Engineer: The target is an addiction module antidote protein from Actinomycetota: MDLSEKYKKFDAADYLKDLDDVAAFLEGALEDSLEDPTAVPHALGIIARSQNMSELARRVGMSRDGLYKALSTDGNPTWSTILKVTNALGLRFELHSVA

The starting nanobody, numbered sequentially along its chain, is: EVQLVESGGGLVQPGGSLRLSCTASGMISIELLMGWYRQAPGNQRELAATIAIVRKLKYADSVKGRFTISRDKNTVYLQMNSLKPEDTAVYYCHLVSEDLSGGQYDYWGQGTQVTVSS

Computed backbone of the complex, before any changes:
């Protein structure tokens, strides 16, 4: 009853409850990256804001504001930054041959 | 500005099928959730189906197994099978987006009529 009558503001933390959710979200962003080069930085920003931005910034050696800007839709983070953030989140990239 | 363009409504007999589509245009933000709400005459607008980040799907209990939501980039589809008279409603496309500063915004379509009658 109440859910059908109430709109609730979206909260990414409700959808990003564990590392499997975070990985799936990031994989979706990677699929979009050729058409939208901001997809991965933006997805990482959403993840960071849903977790602990200050702790993540500390672990990657950036100020909180610097990490926030790098991971915004207008950000252009280096590959090094992307690797440091994914590593700090407990994730790593894997490559698989398709041939 | 964001615009939602809906299509696919119409009149159908019980047991029939319809496919709704909604295309978002003018977006400069990431899409957090897209979906469909419906409103029958005299009722409040209620959720029918959503697809959120990480492809998390949610359906109203009354449509589970009959409706399927899917998404291709900025277009969301609602495949409605085994339609019943109680599915008669105006169906509204819904989009939640996030801007650069983390602000969230809701967008609604104009609605498309689905009528199920014998």
């Amino acid at each position: 009853m109440d859910l059908s009558e109430k709109y609730k503001k979206f909260d990414a933390a409700d959808y990003l409850k564990d590392l499997d959710d975070v990985a799936a979200f990031l994989e979706g962003a990677l699929e979009d990256s050729l058409e939208d080069p901001t997809a991965v930085p933006h997805a990482l920003g959403i993840i960071a804001r849903s977790q602990n931005m200050s702790e993540l910034a500390r672990r990657v050696g950036m100020s909180r504001d610097g990490l926030y800007k790098a991971l915004s839709t207008d950000g252009n983070p280096t590959w090094s930054t992307i690797l440091k953030v994914t590593n700090a989140l407990g994730l790593r990239f894997e490559l698989h041959s398709v041939a | 500005e964001v615009q939602l363009v809906e299509s696919g409504g119409g009149l159908v007999q019980p047991g029939g099928s319809l496919r709704l589509s909604c295309t978002a245009s003018g977006m400069i933000s990431i899409e957090l959730l897209m979906g469909w709400y419906r409103q029958a005459p005299g009722n409040q607008r209620e959720l029918a189906a959503t697809i959120a980040i990480v492809r998390k799907l949610k359906y109203a209990d009354s449509v589970k197994g009959r409706f399927t939501i899917s998404r291709d980039k900025n277009t969301v589809y609602l495949q409605m099978n085994s339609l019943k008279p109680e599915d008669t409603a105006v169906y509204y496309c819904h989009l939640v987006s996030e801007d650069l500063s983390g602000g969230q915004y809701d967008y609604w379509g104009q609605g498309t009529q689905v009528t199920v009658s014998s």

Analyst: All structures and binding changes here come from computer prediction, not laboratory measurement.

Engineer: How do the nanobody changes S29P, L33Y and S101D together affect complex formation?

Analyst: It is predicted to be disfavoured. In CDR1, Ser29 grazes target His42 and Leu33 packs against target Phe10, while Ser101 in CDR3 brushes target Tyr68. The mutant has no reliable pose, and no single change can be blamed. The starting design remains the reference.

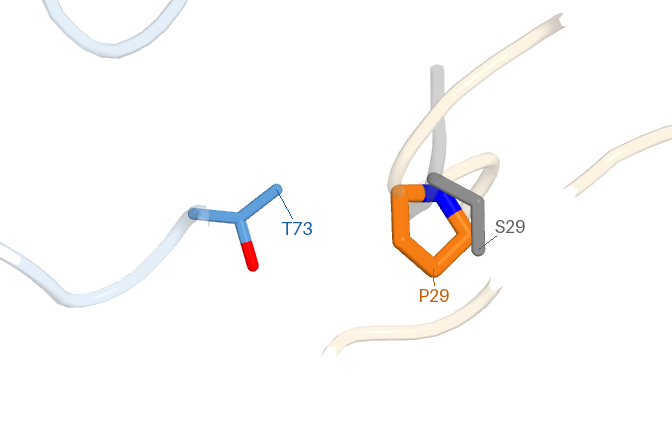
S29P is laid onto the reference pose near target Thr73, with the old side chain gray, the new one orange and target residues blue. Only one of the repeated predictions is pictured each time, with dashes for its possible hydrogen bonds; the discussion ignores those that don't recur across predictions.

Engineer: Is the effect of V54L, V96Y and L100V on affinity positive, negative or null?

Analyst: Positive, by prediction. Leu54 in CDR2 keeps valine's contacts with target Asp21, Ala24 and Phe25. In CDR3, Tyr96 rests on target Phe10, which valine only skimmed. Val100 retains target Thr73, adds His42 and Ser72, and makes a backbone hydrogen bond to Arg49. Broader packing may outweigh a lost salt bridge from binder Lys56 to target Asp21. All three carry forward as the reference.

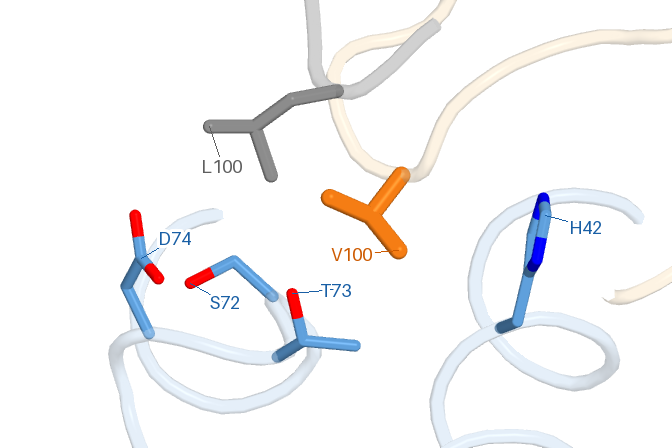
L100V is shown with target His42, Ser72, Thr73 and Asp74.

Engineer: Which way do Y96R and S101D shift affinity?

Analyst: Downward; it likely drops sharply. The reference has Tyr96 against target Phe10 and a backbone hydrogen bond from Ser101 to target Tyr68. With two new charges, no dependable pose emerges. Losing the aromatic pairing may contribute.

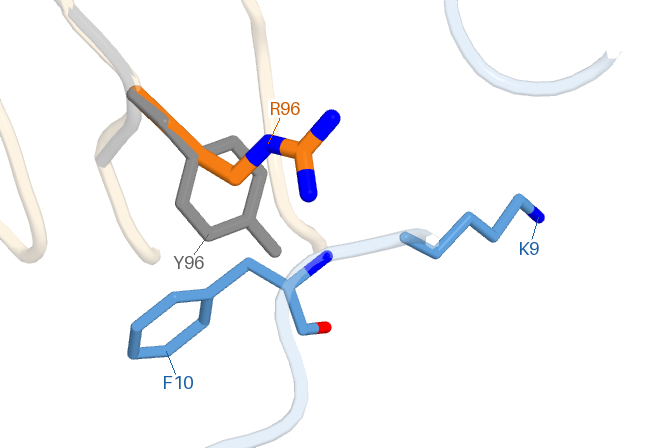
Y96R is overlaid on the reference pose beside target Lys9 and Phe10.

Engineer: What does L54T do to complex formation?

Analyst: It is predicted to be strongly disfavoured. Leu54 covers target Asp21, Ala24 and Phe25, whereas the mutant cannot be placed with confidence. Threonine is about the size of the original valine, so its polar hydroxyl is the likelier problem.

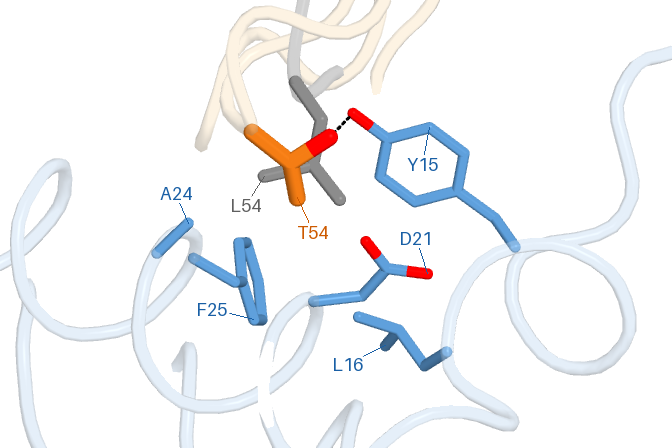
L54T is shown with target Asp21, Ala24 and Phe25.

Engineer: Is A52D positive, negative or null for affinity?

Analyst: Strongly negative, as modelled. Ala52 in CDR2 sits against target Tyr15, and aspartate leaves the pose uncertain. Burying a carboxylate against that ring probably costs too much in lost hydration.

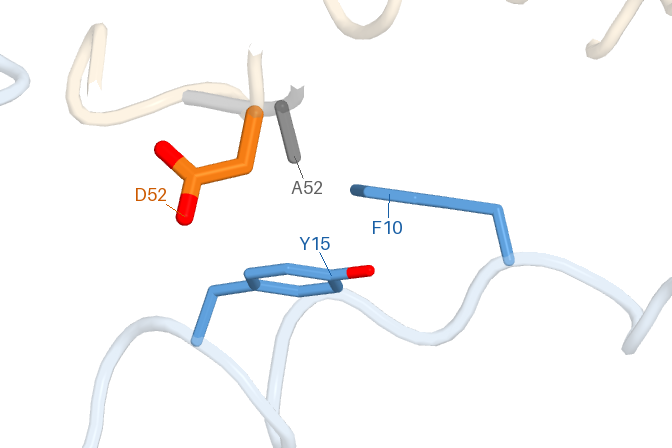
A52D is shown beside target Phe10 and Tyr15.

Engineer: Where do L54S, Y96Q and E98S move affinity?

Analyst: Downward; a large drop is expected. They remove the leucine on target Phe25, the tyrosine on target Phe10, and the CDR3 glutamate that forms a salt bridge with target Arg49. No convincing pose remains, and the three effects cannot be separated.

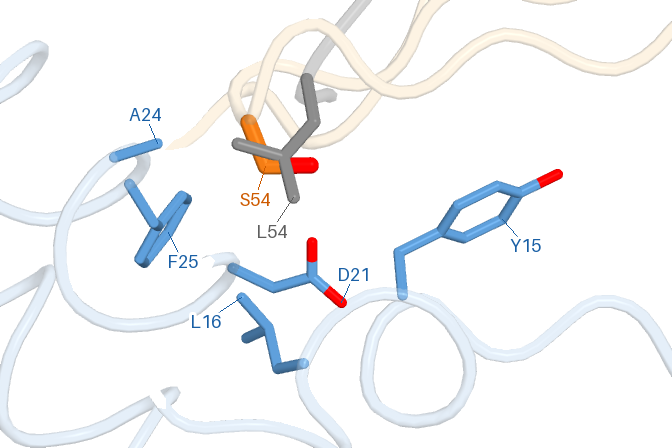
L54S is shown near target Asp21, Ala24 and Phe25.

Engineer: How does complex formation respond to E98Y?

Analyst: It is predicted to be heavily disfavoured. Glu98 pairs with target Arg49 and makes a backbone hydrogen bond to target His42. Tyrosine gives no trustworthy pose, plausibly because it adds bulk and removes the complementary charge.

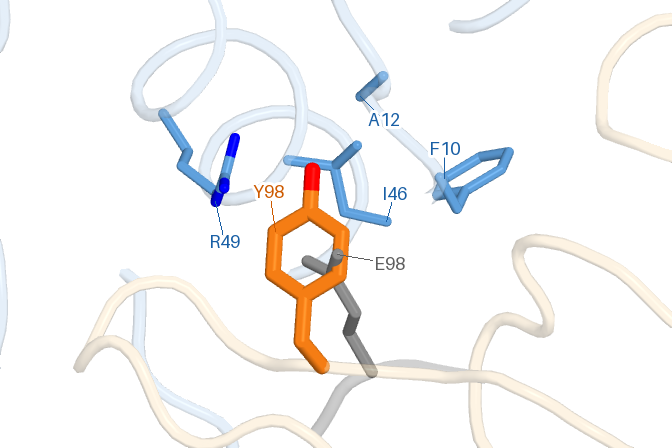
E98Y is shown with target Ile46 and Arg49.

Engineer: Are A52I and I53M together positive, negative or null?

Analyst: Positive for predicted affinity. Ile52 stays on target Tyr15. Its neighbour Met53 keeps isoleucine's contacts with target Phe10, Tyr15, Leu16 and Phe25 and also reaches Ala12. The pose shifts, taking binder Leu54 from target Asp21 and Ala24 toward Gly28, and giving binder Ile30 a backbone hydrogen bond to target His42. The pair may fill this nonpolar patch better, and both join the reference.

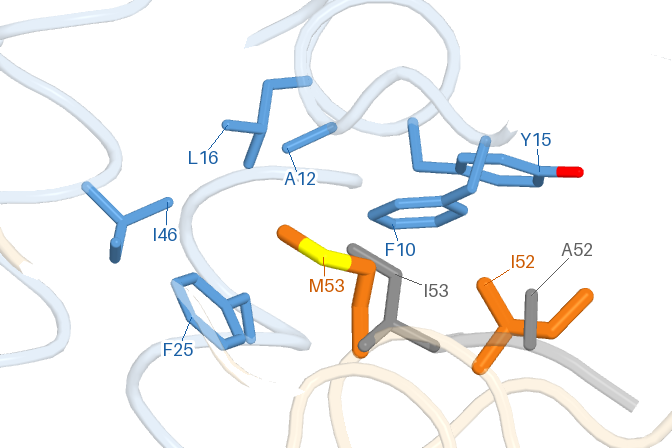
I53M and A52I are shown among target Phe10, Ala12, Tyr15, Leu16 and Phe25.

Engineer: In which direction does H94N shift affinity?

Analyst: Upward; it likely rises. His94 in CDR3 has no consistent partner in the reference, but Asn94 hydrogen-bonds to target Tyr7. Binder Tyr96 and Asp106 also settle against that ring, and binder Arg71 gains a salt bridge to target Glu31, although Met53 leaves target Phe10. The smaller amide may help seat Tyr7. This becomes the reference.

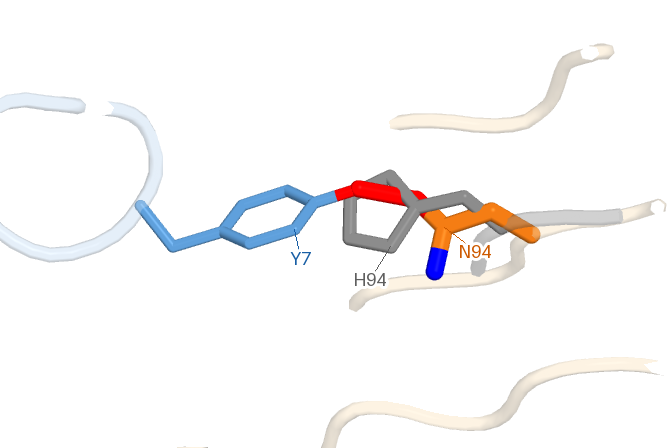
H94N is shown with target Tyr7.

Engineer: What happens to complex formation with L32T and G102N?

Analyst: It is predicted to be strongly disfavoured. Leu32 in CDR1 spans target Phe10, Phe25 and Ile46, while Gly102 in CDR3 hardly meets target Arg49. The mutant's placement is unresolved. Putting threonine in that hydrophobic cluster is the more obvious suspect, though replacing glycine could also strain the loop.

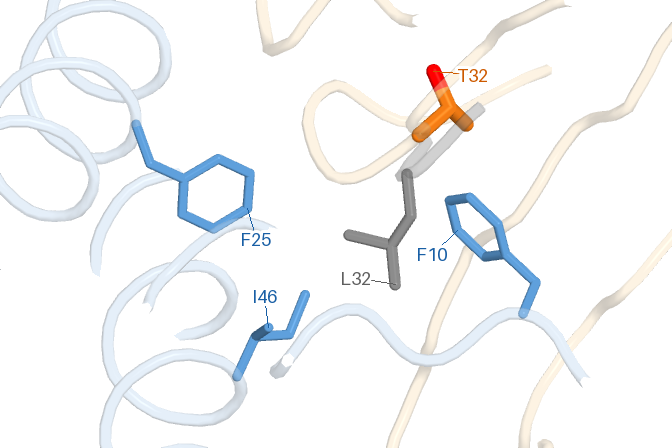
L32T is shown among target Phe10, Phe25 and Ile46.

Engineer: Is Y96N's effect on affinity positive, negative or null?

Analyst: Very negative, in the prediction. Tyr96 lies against target Tyr7 and Phe10, while asparagine only grazes Phe10. Binder Ser29 also loses target Thr38 and His42. Some contacts appear elsewhere, but they do not seem to replace the ring's broad surface.

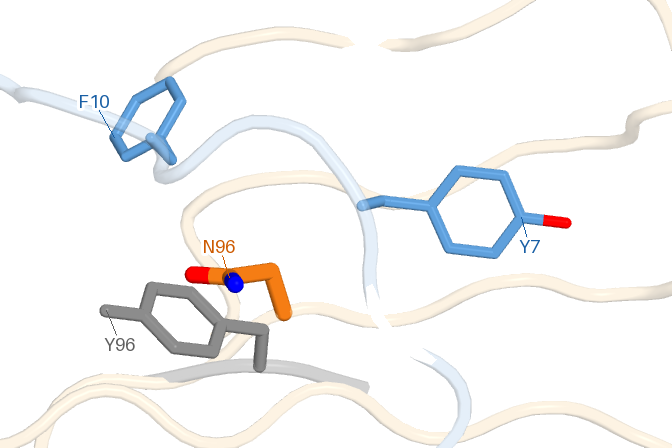
Y96N is shown with target Tyr7 and Phe10.

Engineer: Which way do L54T and V100P take affinity?

Analyst: Downward; it likely falls steeply. Leu54 now packs against target Phe25, Gly28 and Ala29, whereas threonine just brushes the first two. Pro100 preserves the backbone bond to target Arg49 and the Ser72 contact, but trades Gly45, Tyr68 and Leu71 for His42 and Thr73. Both sites lose nonpolar packing, so either could contribute.

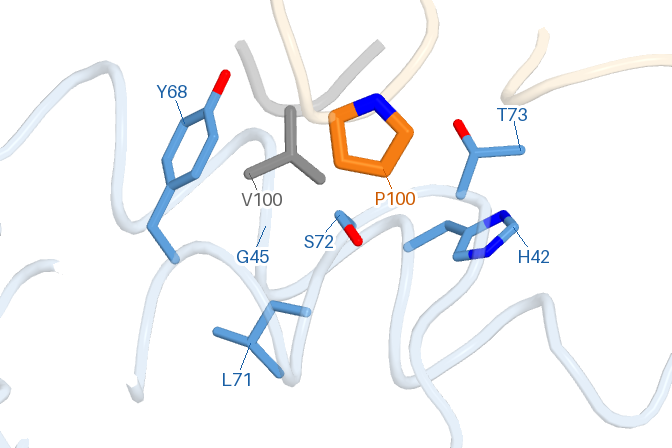
V100P is shown with target His42, Gly45, Tyr68, Leu71, Ser72 and Thr73.

Engineer: How do I30D and E98Y affect complex formation?

Analyst: It is predicted to be greatly disfavoured. Ile30 in CDR1 nestles among target Phe25, Ala29, Ala39 and His42, an unlikely home for a charge, and Glu98's salt bridge is removed too. No credible pose results. E98Y alone did that on an earlier reference, so I30D's share is unknown.

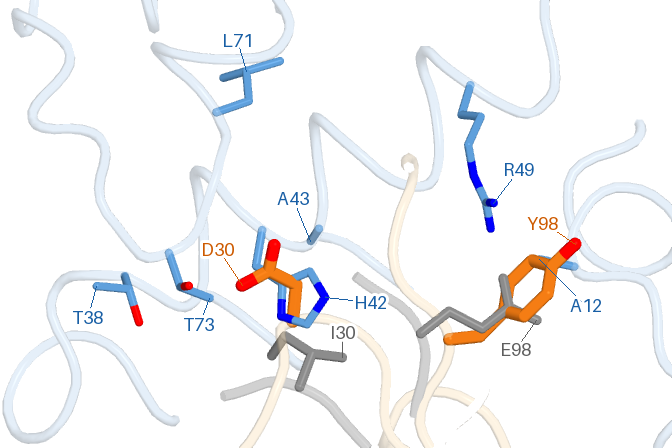
I30D and E98Y are laid onto the reference pose near target Thr38, His42, Ala43 and Arg49.

Engineer: Are M53L, R55T and D106Q positive, negative or null?

Analyst: Markedly negative for computed affinity. Leu53 exchanges target Tyr15 for Phe10. Arg55 in CDR2 has a salt bridge to target Glu27 and a hydrogen bond to the Ala24 backbone, but threonine merely packs against Ala24. Gln106 in CDR3 gives up target Tyr7 and skims Glu5. The pose shifts, and several losses may add up.

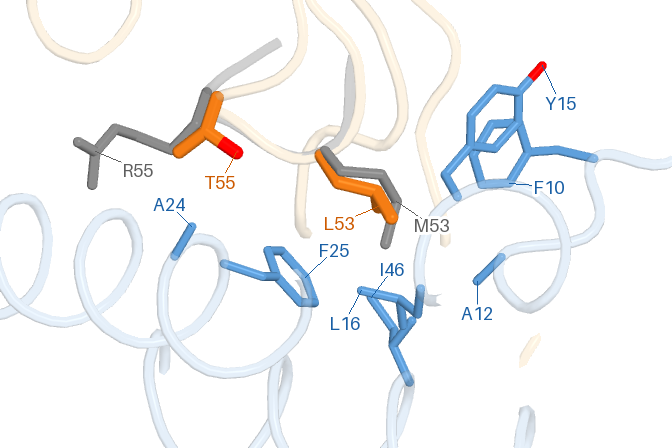
M53L and R55T are shown with target Phe10, Tyr15, Ala24 and Phe25.

Engineer: Where do R55Y, K56R and Y96S send affinity?

Analyst: Downward; it likely drops. Tyr55 forfeits the salt bridge to target Glu27, but hydrogen-bonds to Asp21 and the Tyr15 backbone. Arg56 rests on target Tyr15, as lysine does. Ser96 abandons target Tyr7 and Phe10 and only brushes Lys6. That loss echoes Y96N, though it is not isolated here.

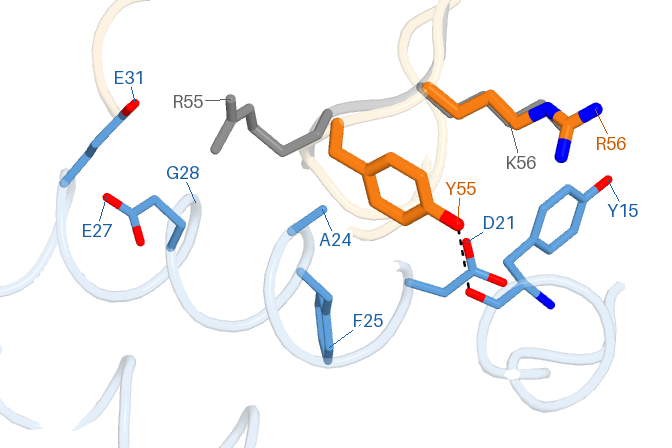
R55Y and K56R are shown with target Tyr15, Asp21, Ala24 and Glu27.

Engineer: What does L54T alone do to complex formation on the current reference?

Analyst: It is predicted to be disfavoured. Threonine keeps target Phe25 and Gly28 and hydrogen-bonds to the Phe25 backbone, but loses Ala29. Binder Glu31 also comes close to the like-charged target Asp32. The penalty is milder than on the earlier reference, yet the new bond apparently cannot replace leucine's packing.

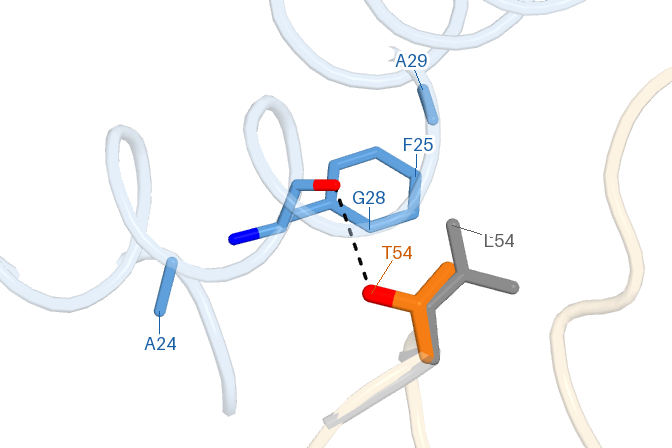
L54T is shown with target Ala24, Phe25, Gly28 and Ala29.

Engineer: Which design is best overall?

Analyst: The one carrying A52I, I53M, V54L, H94N, V96Y and L100V. It is predicted to bind far better than the start, with moderate confidence in its interface: EVQLVESGGGLVQPGGSLRLSCTASGMISIELLMGWYRQAPGNQRELAATIIMLRKLKYADSVKGRFTISRDKNTVYLQMNSLKPEDTAVYYCNLYSEDVSGGQYDYWGQGTQVTVSS

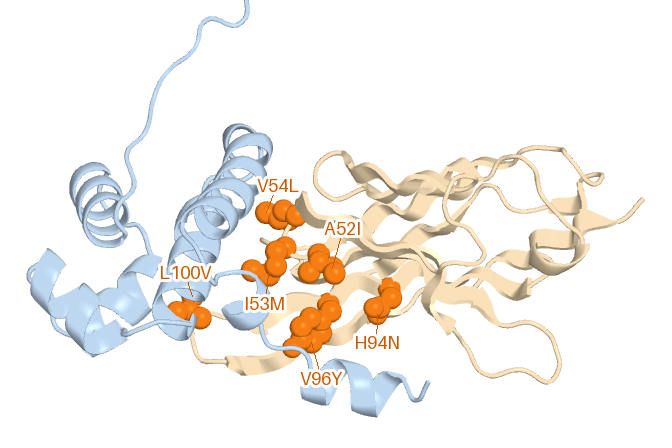
The final complex has the target in pale blue, the binder in pale orange and side chains that differ from the start as orange spheres.

Engineer: What does this target want from a binder?

Analyst: The predictions favour hydrophobic side chains at binder positions 30, 32 and 52 to 54, covering target Phe10, Tyr15, Phe25 and their neighbours. They also favour an aromatic ring at 96 against target Tyr7 and Phe10, asparagine at 94 bonding to Tyr7, and glutamate at 98 facing target Arg49. Valine at 100 by target Tyr68 and Leu71, and arginine at 55 by target Glu27, appear to suit, though neither is changed alone. The clearest things to avoid are aspartate at 52, threonine at 54, a small polar residue at 96 and tyrosine at 98.